# Fitting a minibinder to a ParM/StbA family protein

The surface this binder covers on its target, a ParM/StbA family protein, is a patch of aromatic and other nonpolar side chains, bordered by charged residues and loops. A 90-residue minibinder meets it mainly through its second and third helices. All complexes described here are models, and every binding outcome is a prediction drawn from them.

Target sequence: MENYMSKSLVVGVDDGHDGIKIYNGELAIQFRMPSRVAIGATIMGDPDDVNRKIISVNGNKYTVDEFCSEHIDTRTEDYPVSEANIALVYQALDKAFGKDYRDFKIATGLPLNRFYGGQDGTKNVDLIKNKTNNLMINLRDKSVFNLYEASNNLDPISISKHIVLSEAQCAYFDALMTDKGKKTDLYDDLFEGGCAVIDIGGRTTDIAVINPQGGTMQTSRCGTLDVGIITLKSILNQNIKAKLKMSSDISDWRLNKALDSGTLSIGKESHDVSDLISQAKDKVIEQIINKVKVHVRDGKDLGAVLLVGGGSITLGEQLTNKLEYNNIQIVKDPEFANARGMYKCAAFMARI

Starting binder sequence: MSKEEEKEFYREQLNKIFDEFEEKLEALRAKPEVSGKDLIKLGENMGDLLRRMKAILRRVEDKEVAEELYKEFKAIYDEKGMQQFQILLR

Here is the predicted structure of the unmutated complex.
């Protein structure tokens, strides 16, 4: 039992525009980081720390760090096939699994409209192939490594297998199976009735309705709203600034803390902002409810309604109470639902 | 008809509809590319299979035979569902 260091590890990689989420069910690893990458070697500090944040991709250097200020806008059509995507995914794998794991078999995703962008509703074969090959670059020529790996004789990461999935279905697959590939208690309801997936992210809320038995999409019932947790924080920031007569934005760290506690500490002062939080949530939740009711309707034709995404942590209980679907639930660790679905598909359906 | 005779009579009918479905599944496996319409039709065929399975089982008079056949063919149905997902993921 002494050769696991040479094994490929199966990993779900949700390589979103705002964050990278990593899941492996065998090791029970959940890891996330923001999708923040800058061109060049843009940080200074202790060489080992700095070198591990600087990654060379085809001779071009990138800095992957959550505090970098001049980061690339990842919201481009070419992001799935970009060097920025390579930099982010490789660094996320390095951070999630450390020095002991260097070879990975992964699943990633594309949004529904990009995955099925082919003629007659077929797969967008060229985009899927190009995204697949983009991340497998180190299998061929070892052109991707961080500066710590180069300096410390650590093997660079290799991705030996890669499948690309439709993101819209990943939470559905997560709910069908356990980490052991067995049926969940929801399996029959989900397979026979299909489901709705409400994915509350940073920038958007995505609604997908999945057909019974086939796992295909009811495209007329799928949709996207440009409202998410960033929207909530923006409204809260403006509400606080107006009430406290501040000219400076509240830091993201402080907004997160205020959302958790109902109080905001600035300097020596502590402020009860619970009413401002409730007001901001009400605005966001009203918009989400309106969109959900258009697509999910009364939900009685569905086996389940699943709340996923990191925004479900903050908004999910209030949404569940107000939507009143008797088959609605917030999935466990909802920000990882898509990454778990990617892992489970790779491990137990595709068996890469 | 004895329990054993009734069980074998309806097992044969169930095998027939599952064999018909397997032919459809194999036809999709043989295609170099599978369209979105093909995948929707496969899901409809899975739903039709379940409906036909339940219709046959409702005709079984002995409740123990019906329960035994349901357990047997529901397991096969679920396995076919997983095989269908492998086509979806291609």
């Amino acid at each position: 039992m002494e050769n696991y260091m040479s094994k490929s590890l199966v990993v779900g990689v949700d390589d979103g525009h705002d964050g990278i989420k990593i899941y492996n069910g065998e090791l029970a690893i959940q890891f996330r980081m923001p999708s923040r990458v800058a061109i060049g070697a843009t940080i200074m500090g202790d060489p080992d720390d700095v070198n591990r944040k600087i990654i060379s991709v085809n001779g071009n250097k990138y800095t992957v760090d959550e505090f970098c200020s001049e980061h690339i806008d990842t919201r481009t059509e070419d992001y799935p096939v970009s060097e920025a995507n390579i930099a982010l995914v490789y660094q996320a794998l390095d951070k999630a699994f450390g020095k002991d794991y260097r070879d990975f078999k992964i699943a990633t995703g594309l949004p529904l409209n990009r995955f099925y962008g082919g003629q007659d509703g077929t797969k967008n074969v060229d985009l899927i192939k190009n995204k697949t090959n983009n991340l497998m670059i180190n299998l061929r020529d070892k052109s991707v490594f961080n500066l710590y790996e180069a300096s410390n004789n650590l093997d660079p990461i290799s991705i030996s297998k890669h499948i690309v999935l439709s993101e819209a279905q990943c939470a559905y697959f997560d709910a069908l199976m356990t980490d052991k590939g067995k049926k969940t208690d929801l399996y029959d309801d989900l397979f026979e009735g299909g489901c709705a997936v409400i994915d509350i992210g940073g920038r958007t809320t995505d609604i997908a309705v999945i057909n019974p038995q086939g796992g295909t999409m009811q495209t007329s019932r799928c949709g996207t709203l440009d409202v998410g947790i960033i929207t909530l924080k923006s409204i809260l920031n403006q509400n606080i600034k107006a009430k406290l007569k501040m000219s400076s934005d509240i830091s993201d760290w402080r907004l997160n803390k205020a959302l958790d506690s109902g109080t905001l500490s600035i300097g020596k002062e502590s402020h009860d902002v619970s009413d401002l939080i409730s007001q901001a949530k009400d605005k966001v939740i009203e918009q989400i409810i309106n969109k959900v009711k258009v697509h999910v309707r009364d939900g009685k034709d569905l086996g389940a309604v699943l709340l996923v995404g990191g925004g479900s942590i903050t908004l999910g209980e209030q949404l569940t109470n107000k939507l009143e679907y008797n088959n609605i639930q917030i999935v466990k660790d909802p920000e990882f639902a898509n990454a778990r679905g990617m892992y489970k598909c790779a491990a137990f359906m595709a068996r890469i | 008809m004895s329990k054993e005779e009734e069980k074998e009579f309806y097992r044969e009918q169930l095998n027939k509809i599952f064999d018909e479905f397997e032919e459809k599944l194999e036809a999709l496996r043989a295609k170099p590319e599978v369209s979105g319409k093909d995948l929707i039709k496969l899901g409809e065929n899975m739903g039709d299979l379940l409906r036909r399975m339940k219709a046959i089982l409702r005709r079984v008079e002995d409740k123990e035979v019906a329960e035994e056949l349901y357990k047997e063919f529901k397991a096969i149905y679920d396995e076919k569902g997983m095989q269908q997902f492998q086509i979806l993921l291609r």

At the outset, binder Phe85 sits among target Tyr172, Phe173, Leu176, Phe191 and Met349, while binder Met46 and Tyr77 also lean on Phe191. Every replacement is made in the binder and judged against the current lead, the best design so far.

## G36Y, G47N and L50Y

What happens when G36Y, G47N and L50Y enter the second helix together?

Predicted binding is much weaker. Originally, Gly36 has no steady target contact, Gly47 grazes target Gln213, and Leu50 rests against target Glu192. With three larger side chains, the binder has no reliable modelled placement. Crowding is plausible, but no single replacement can be blamed, and the starting design remains the current lead.

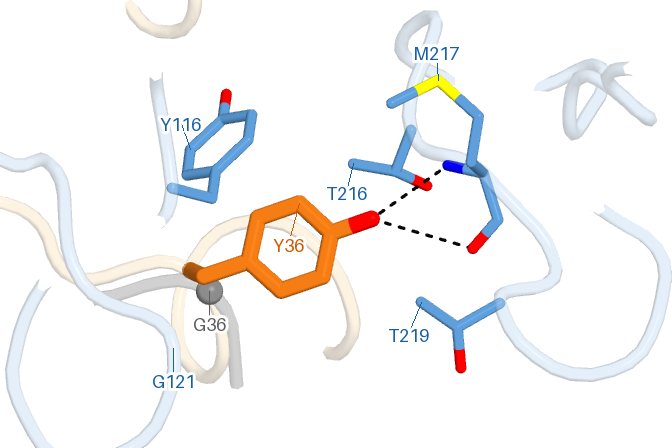
G36Y near target Tyr116, Gly121, Thr216, Met217 and Thr219, with the old side chain gray, the new one orange and target residues blue. Dashes in these pictures mark polar contacts in a single prediction; the discussion ignores those that don't recur across predictions.

## Q83L

How does the design fare with Q83L in the third helix?

It is predicted to bind more strongly and becomes the current lead. Neither glutamine nor leucine makes steady contact with the target here, so the contacts do not explain the gain. Leucine favors helices and may help the binder hold its shape.

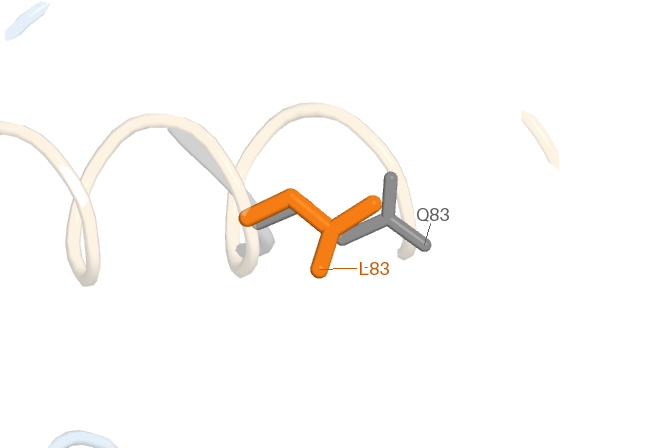
Q83L, with no target residue close enough to be drawn.

## M46W

What does M46W do in the second helix?

The replacement weakens predicted binding, so Met46 stays. Tryptophan lies against target Phe191 and Gln213, just as methionine does. Elsewhere, binder Met82 leaves target Met349 for Met177 and Tyr187, and binder Asp78 also meets Tyr187. The rigid ring may be nudging the third helix into a less favorable fit.

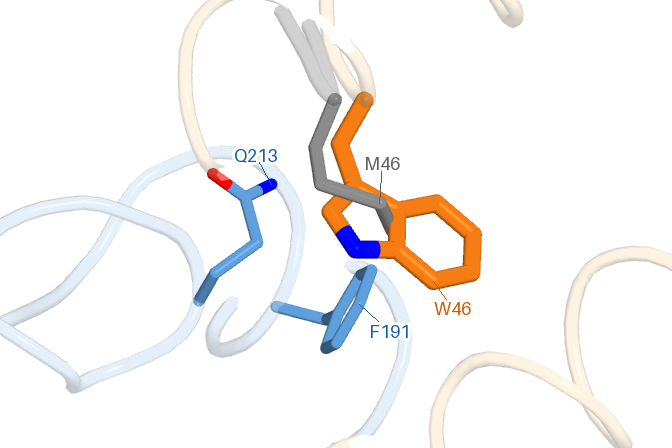
M46W beside target Phe191 and Gln213.

## I40E, K54R and F85M

What comes of combining I40E, K54R and F85M?

Stronger binding is predicted, and all three carry forward in the current lead. In the second helix, Glu40 gives up isoleucine's faint touch on target Thr216, while Arg54 keeps lysine's salt bridge to target Glu192. In the third, Met85 retains phenylalanine's contacts with target Leu176, Phe191, Gly214 and Met349, but in this model loses Tyr172 and Phe173.

Binder Tyr77 also gains a hydrogen bond to target Gln213, and binder Gln86 settles against Met349. Flexible methionine may let the helix seat better, although the credit cannot be divided among the replacements.

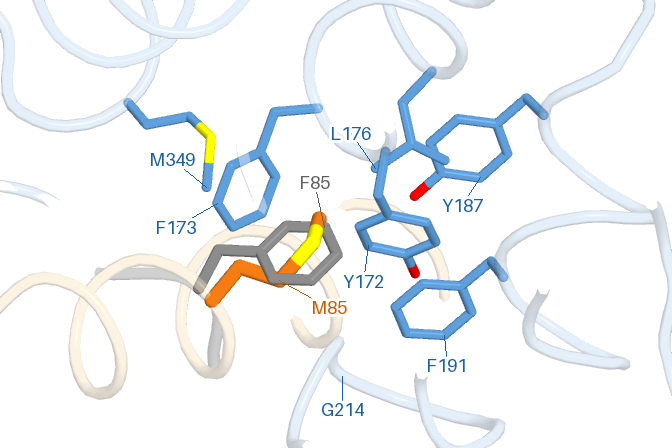
F85M among target Tyr172, Phe173, Leu176, Tyr187, Phe191, Gly214 and Met349.

## Y77L

How does Y77L affect the third helix's fit?

Predicted binding becomes far weaker, and the current lead keeps Tyr77. Its ring lies against target Phe191 while it hydrogen-bonds to target Gln213. Leucine offers neither an aromatic ring nor a hydroxyl, which may be why the model finds no convincing arrangement for the complex.

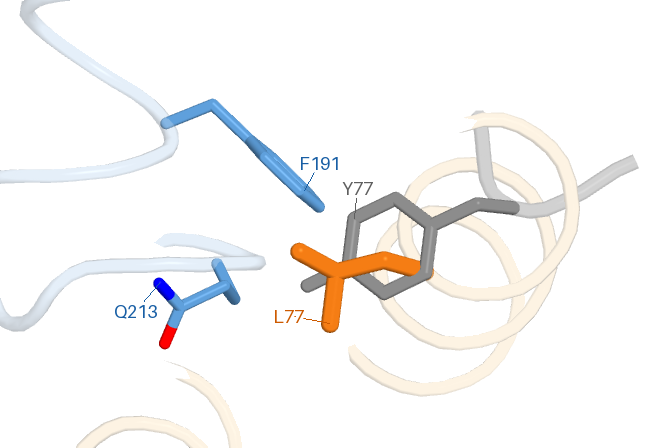
Y77L beside target Phe191 and Gln213.

## N45D

What follows from N45D, which adds a negative charge to the second helix?

This design has stronger predicted binding and takes over as the current lead. Position 45 has no steady target contact before or after. An effect on the binder's own stability or overall charge is possible, but the interface offers no direct explanation.

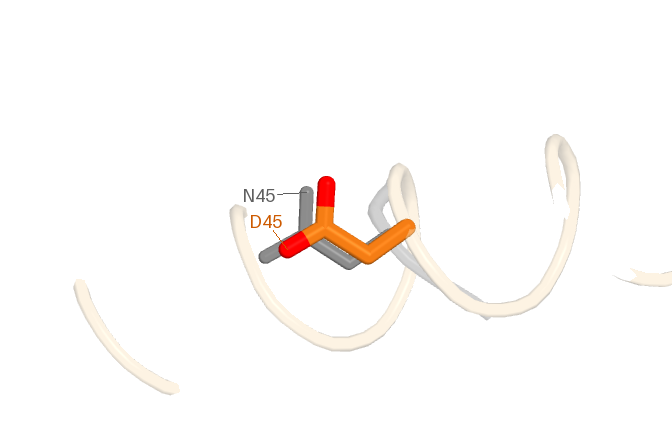
N45D, with no target residue within drawing range.

## G81A

What difference does G81A make in the third helix?

Predicted binding is about the same. Glycine only brushes target Phe191, whereas alanine's methyl group presses against it. There seems to be room for this small addition but no clear benefit, so Gly81 stays.

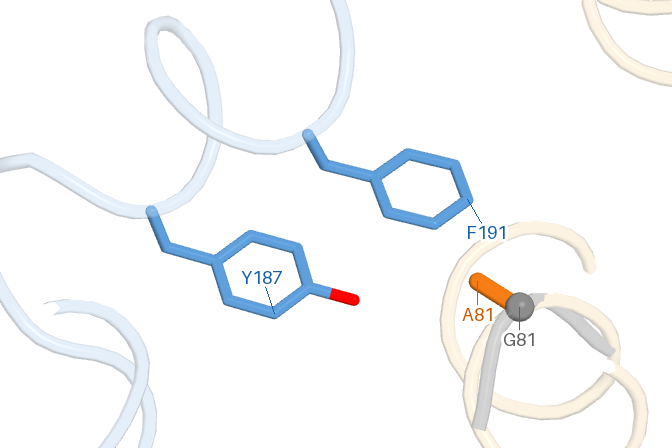
G81A near target Tyr187 and Phe191.

## D78E

What is the effect of D78E, which lengthens an acidic side chain in the third helix?

The prediction is for much weaker binding. Like aspartate, glutamate forms a salt bridge with target Lys183 and sits near the like-charged Asp188. It also hydrogen-bonds to target Tyr187 and lies against both that ring and Phe191.

Meanwhile, binder Met46 loses Phe191, and binder Tyr77 and Gln84 lose their hydrogen bonds to target Gln213. The extra reach appears to gain local contacts at the expense of the wider fit, and Asp78 is retained.

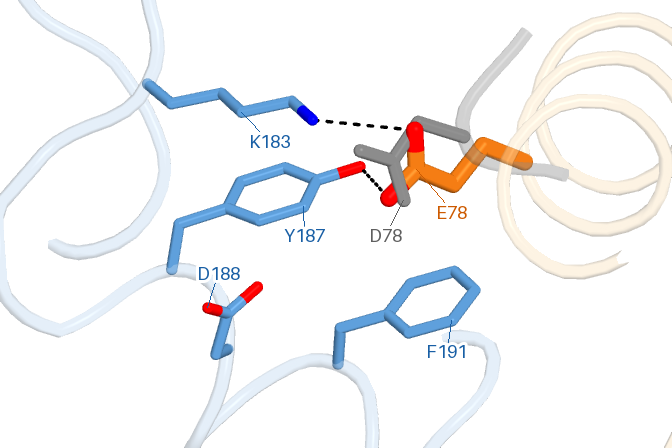
D78E among target Lys183, Tyr187, Asp188 and Phe191.

## D78F

And what about D78F, an aromatic ring at the same position?

Binding is predicted to be far weaker, so the current lead stands. Phenylalanine cannot form aspartate's salt bridge to target Lys183, and no dependable pose emerges. Together with the glutamate result, this suggests that short length matters here, since keeping the charge is not enough.

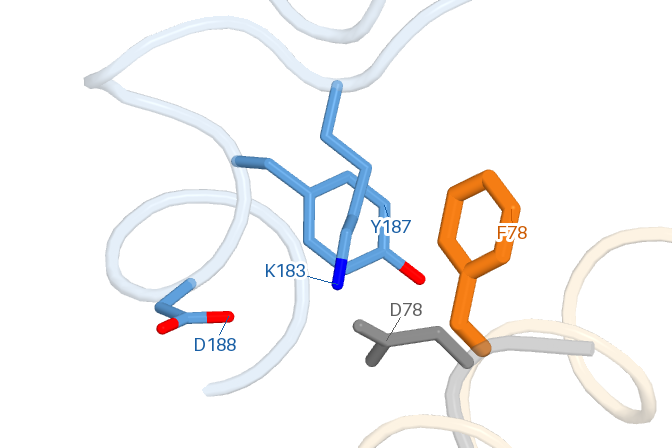
D78F near target Lys183, Tyr187 and Asp188.

## G81L

How does the third helix respond to G81L?

The design shows much weaker predicted binding and is set aside. Where glycine skims target Phe191, leucine leaves the binder's placement uncertain. The gap that accepts alanine is probably too tight for a larger, branched side chain.

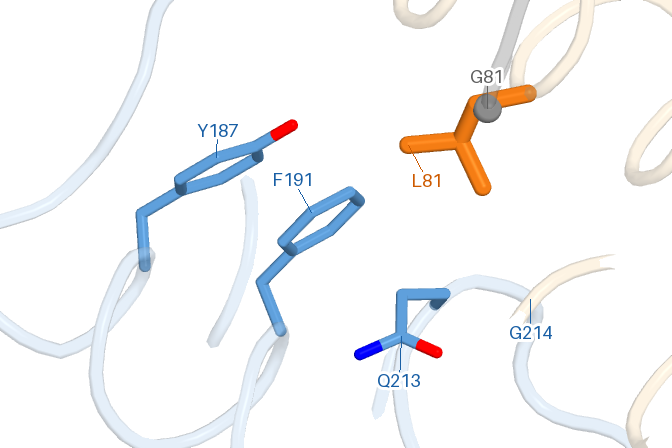
G81L near target Tyr187, Phe191, Gln213 and Gly214.

## L50W

What does L50W bring to the second helix?

Far weaker binding is expected, and Leu50 stays. Leucine nestles against target Glu192, but with tryptophan the model cannot place the binder confidently. The double ring may be too bulky for this spot.

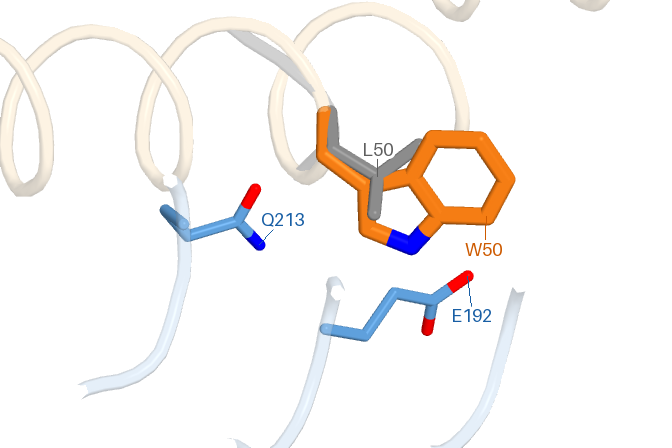
L50W near target Glu192 and Gln213, with the variant laid onto the earlier design's pose.

## E40I, G47Q and R90Y

Where do E40I, G47Q and R90Y together take the design?

They make predicted binding much weaker, and none is kept. In the current lead, Glu40 grazes target Asn211, Thr216 and Met217, while isoleucine grazes only Thr216. Gln47 lies against target Gln213, which glycine hardly reaches. At the binder's tip, Tyr90 hydrogen-bonds to the backbone of target Ala350, replacing the bond from Arg90's backbone to target Lys123.

Binder Gln84 also loses its bond to the Gln213 backbone, and binder Met85 leaves target Gly214. A poorer fit along this loop may explain the loss, though the responsible replacement is unknown.

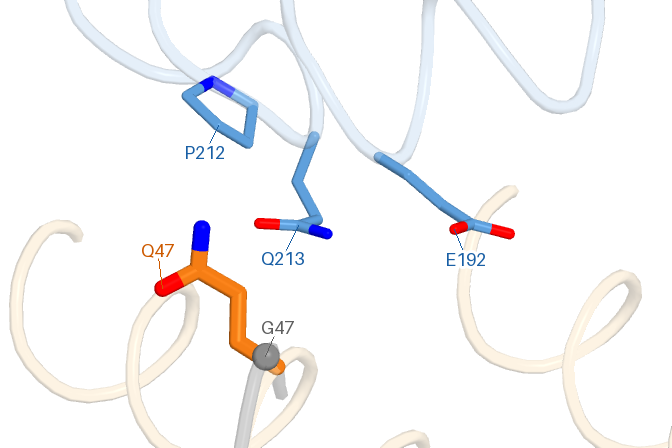
G47Q near target Glu192, Pro212 and Gln213.

## L50M, R54M and G81P

What results from L50M and R54M in the second helix with G81P in the third?

Predicted binding is far weaker, leaving the current lead unchanged. Leu50 and Arg54 both engage target Glu192, and Gly81 lies just off target Phe191; the new design has no trustworthy pose. Met54 cannot make a salt bridge and proline tends to disrupt helices, but these possible causes cannot be separated from the effect of Met50.

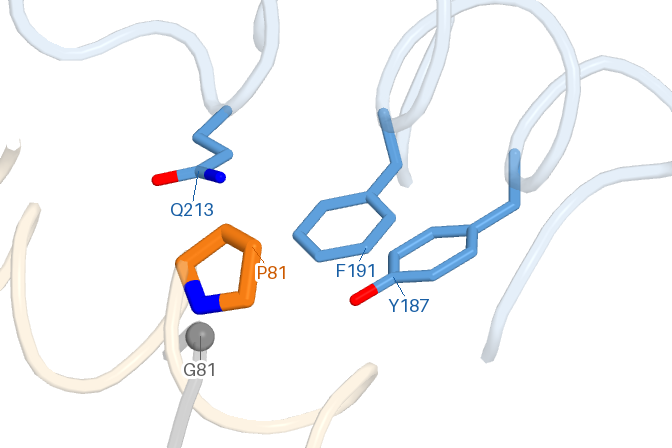
G81P near target Tyr187, Phe191 and Gln213.

## G47N

What does G47N do on its own?

Weaker binding is predicted, so Gly47 stays. Asparagine turns glycine's glancing contact with target Gln213 into close packing and a hydrogen bond. However, the backbone of binder Leu88 loses its bond to target Lys123. Filling this space may shift the binder enough to loosen a distant contact.

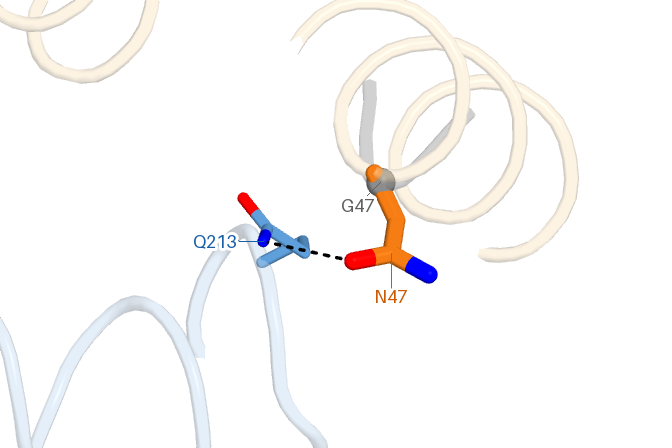
G47N beside target Gln213.

## L50V

How does the smaller side chain of L50V fare?

Its predicted binding is much weaker, and the current lead keeps leucine. Valine still touches target Glu192, but the binder shifts. Binder Tyr70 and Lys74 now engage Glu192, and binder Gly36 forms a backbone hydrogen bond with target Gly121. Binder Met46 loses target Phe191, and Tyr77 loses its bond to target Gln213. Since tryptophan also fares poorly, leucine's particular size and shape may set the helix's position.

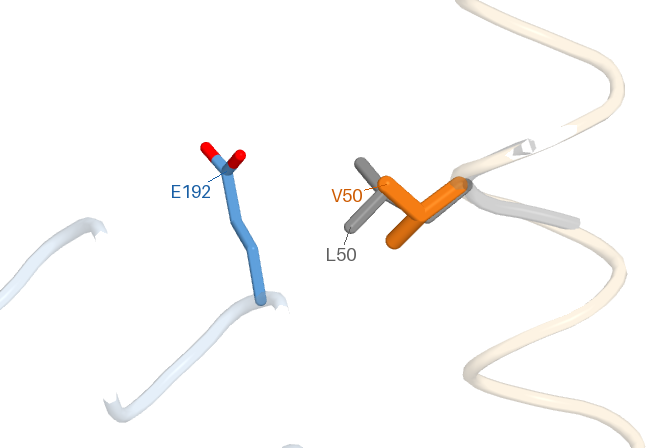
L50V beside target Glu192, with the old binder laid onto the new pose.

## L88N

What changes with L88N, near the end of the third helix?

Predicted binding is weaker, and the replacement is dropped. Leucine lies against target Gly215, and its backbone hydrogen-bonds to target Lys123. Asparagine exchanges both contacts for a hydrogen bond to the backbone of target Gly214, which apparently does not make up for them.

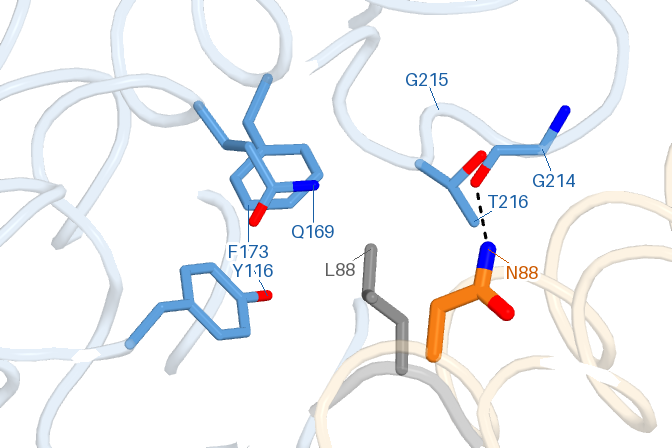
L88N among target Tyr116, Gln169, Phe173, Gly214, Gly215 and Thr216.

## The resulting design

The best design overall carries I40E, N45D, K54R, Q83L and F85M. Its modelled interface is confident, and its predicted binding is far stronger than that of the starting design.

Final binder sequence: MSKEEEKEFYREQLNKIFDEFEEKLEALRAKPEVSGKDLEKLGEDMGDLLRRMRAILRRVEDKEVAEELYKEFKAIYDEKGMLQMQILLR

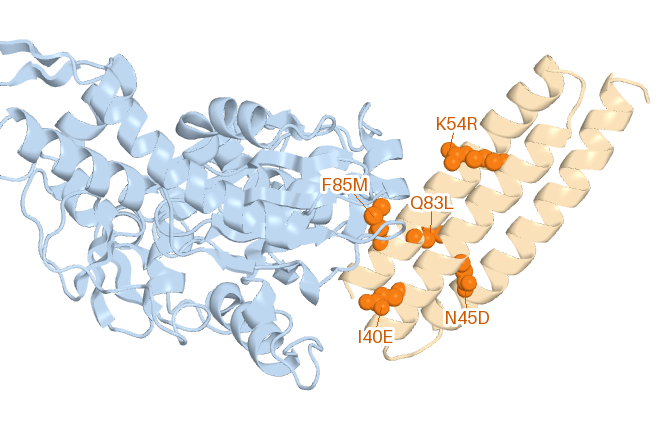
The whole final complex, with the target pale blue, the binder pale orange and side chains that differ from the start as orange spheres.

## What this target wants from a binder

The predictions favor nonpolar side chains over the central patch. In the final model, binder Met85 touches target Phe173, Leu176, Phe191, Gly214 and Met349. Binder Met82 and Leu89 help cover Met349, while Met46 and Tyr77 cover Phe191. Position 77 does better with tyrosine, which also bonds to target Gln213, and position 88 with leucine against target Gly215.

Around the rim, the favored design pairs short, acidic Asp78 with target Lys183, Lys74 with target Asp188, and Leu50 and positively charged Arg54 with target Glu192. Binder Gln84 and Gln86 hydrogen-bond to the target backbone, and the binder's backbone at positions 88 and 90 bonds to target Lys123. Leu83 and Asp45 improve predicted binding without steady target contact.

The models favor glycine at binder position 47 and glycine or alanine at 81. They argue against extra bulk at 46 and 78, against tryptophan or valine at 50, and against gaining a local contact at the cost of established ones with target Phe191, Gln213 or Lys123.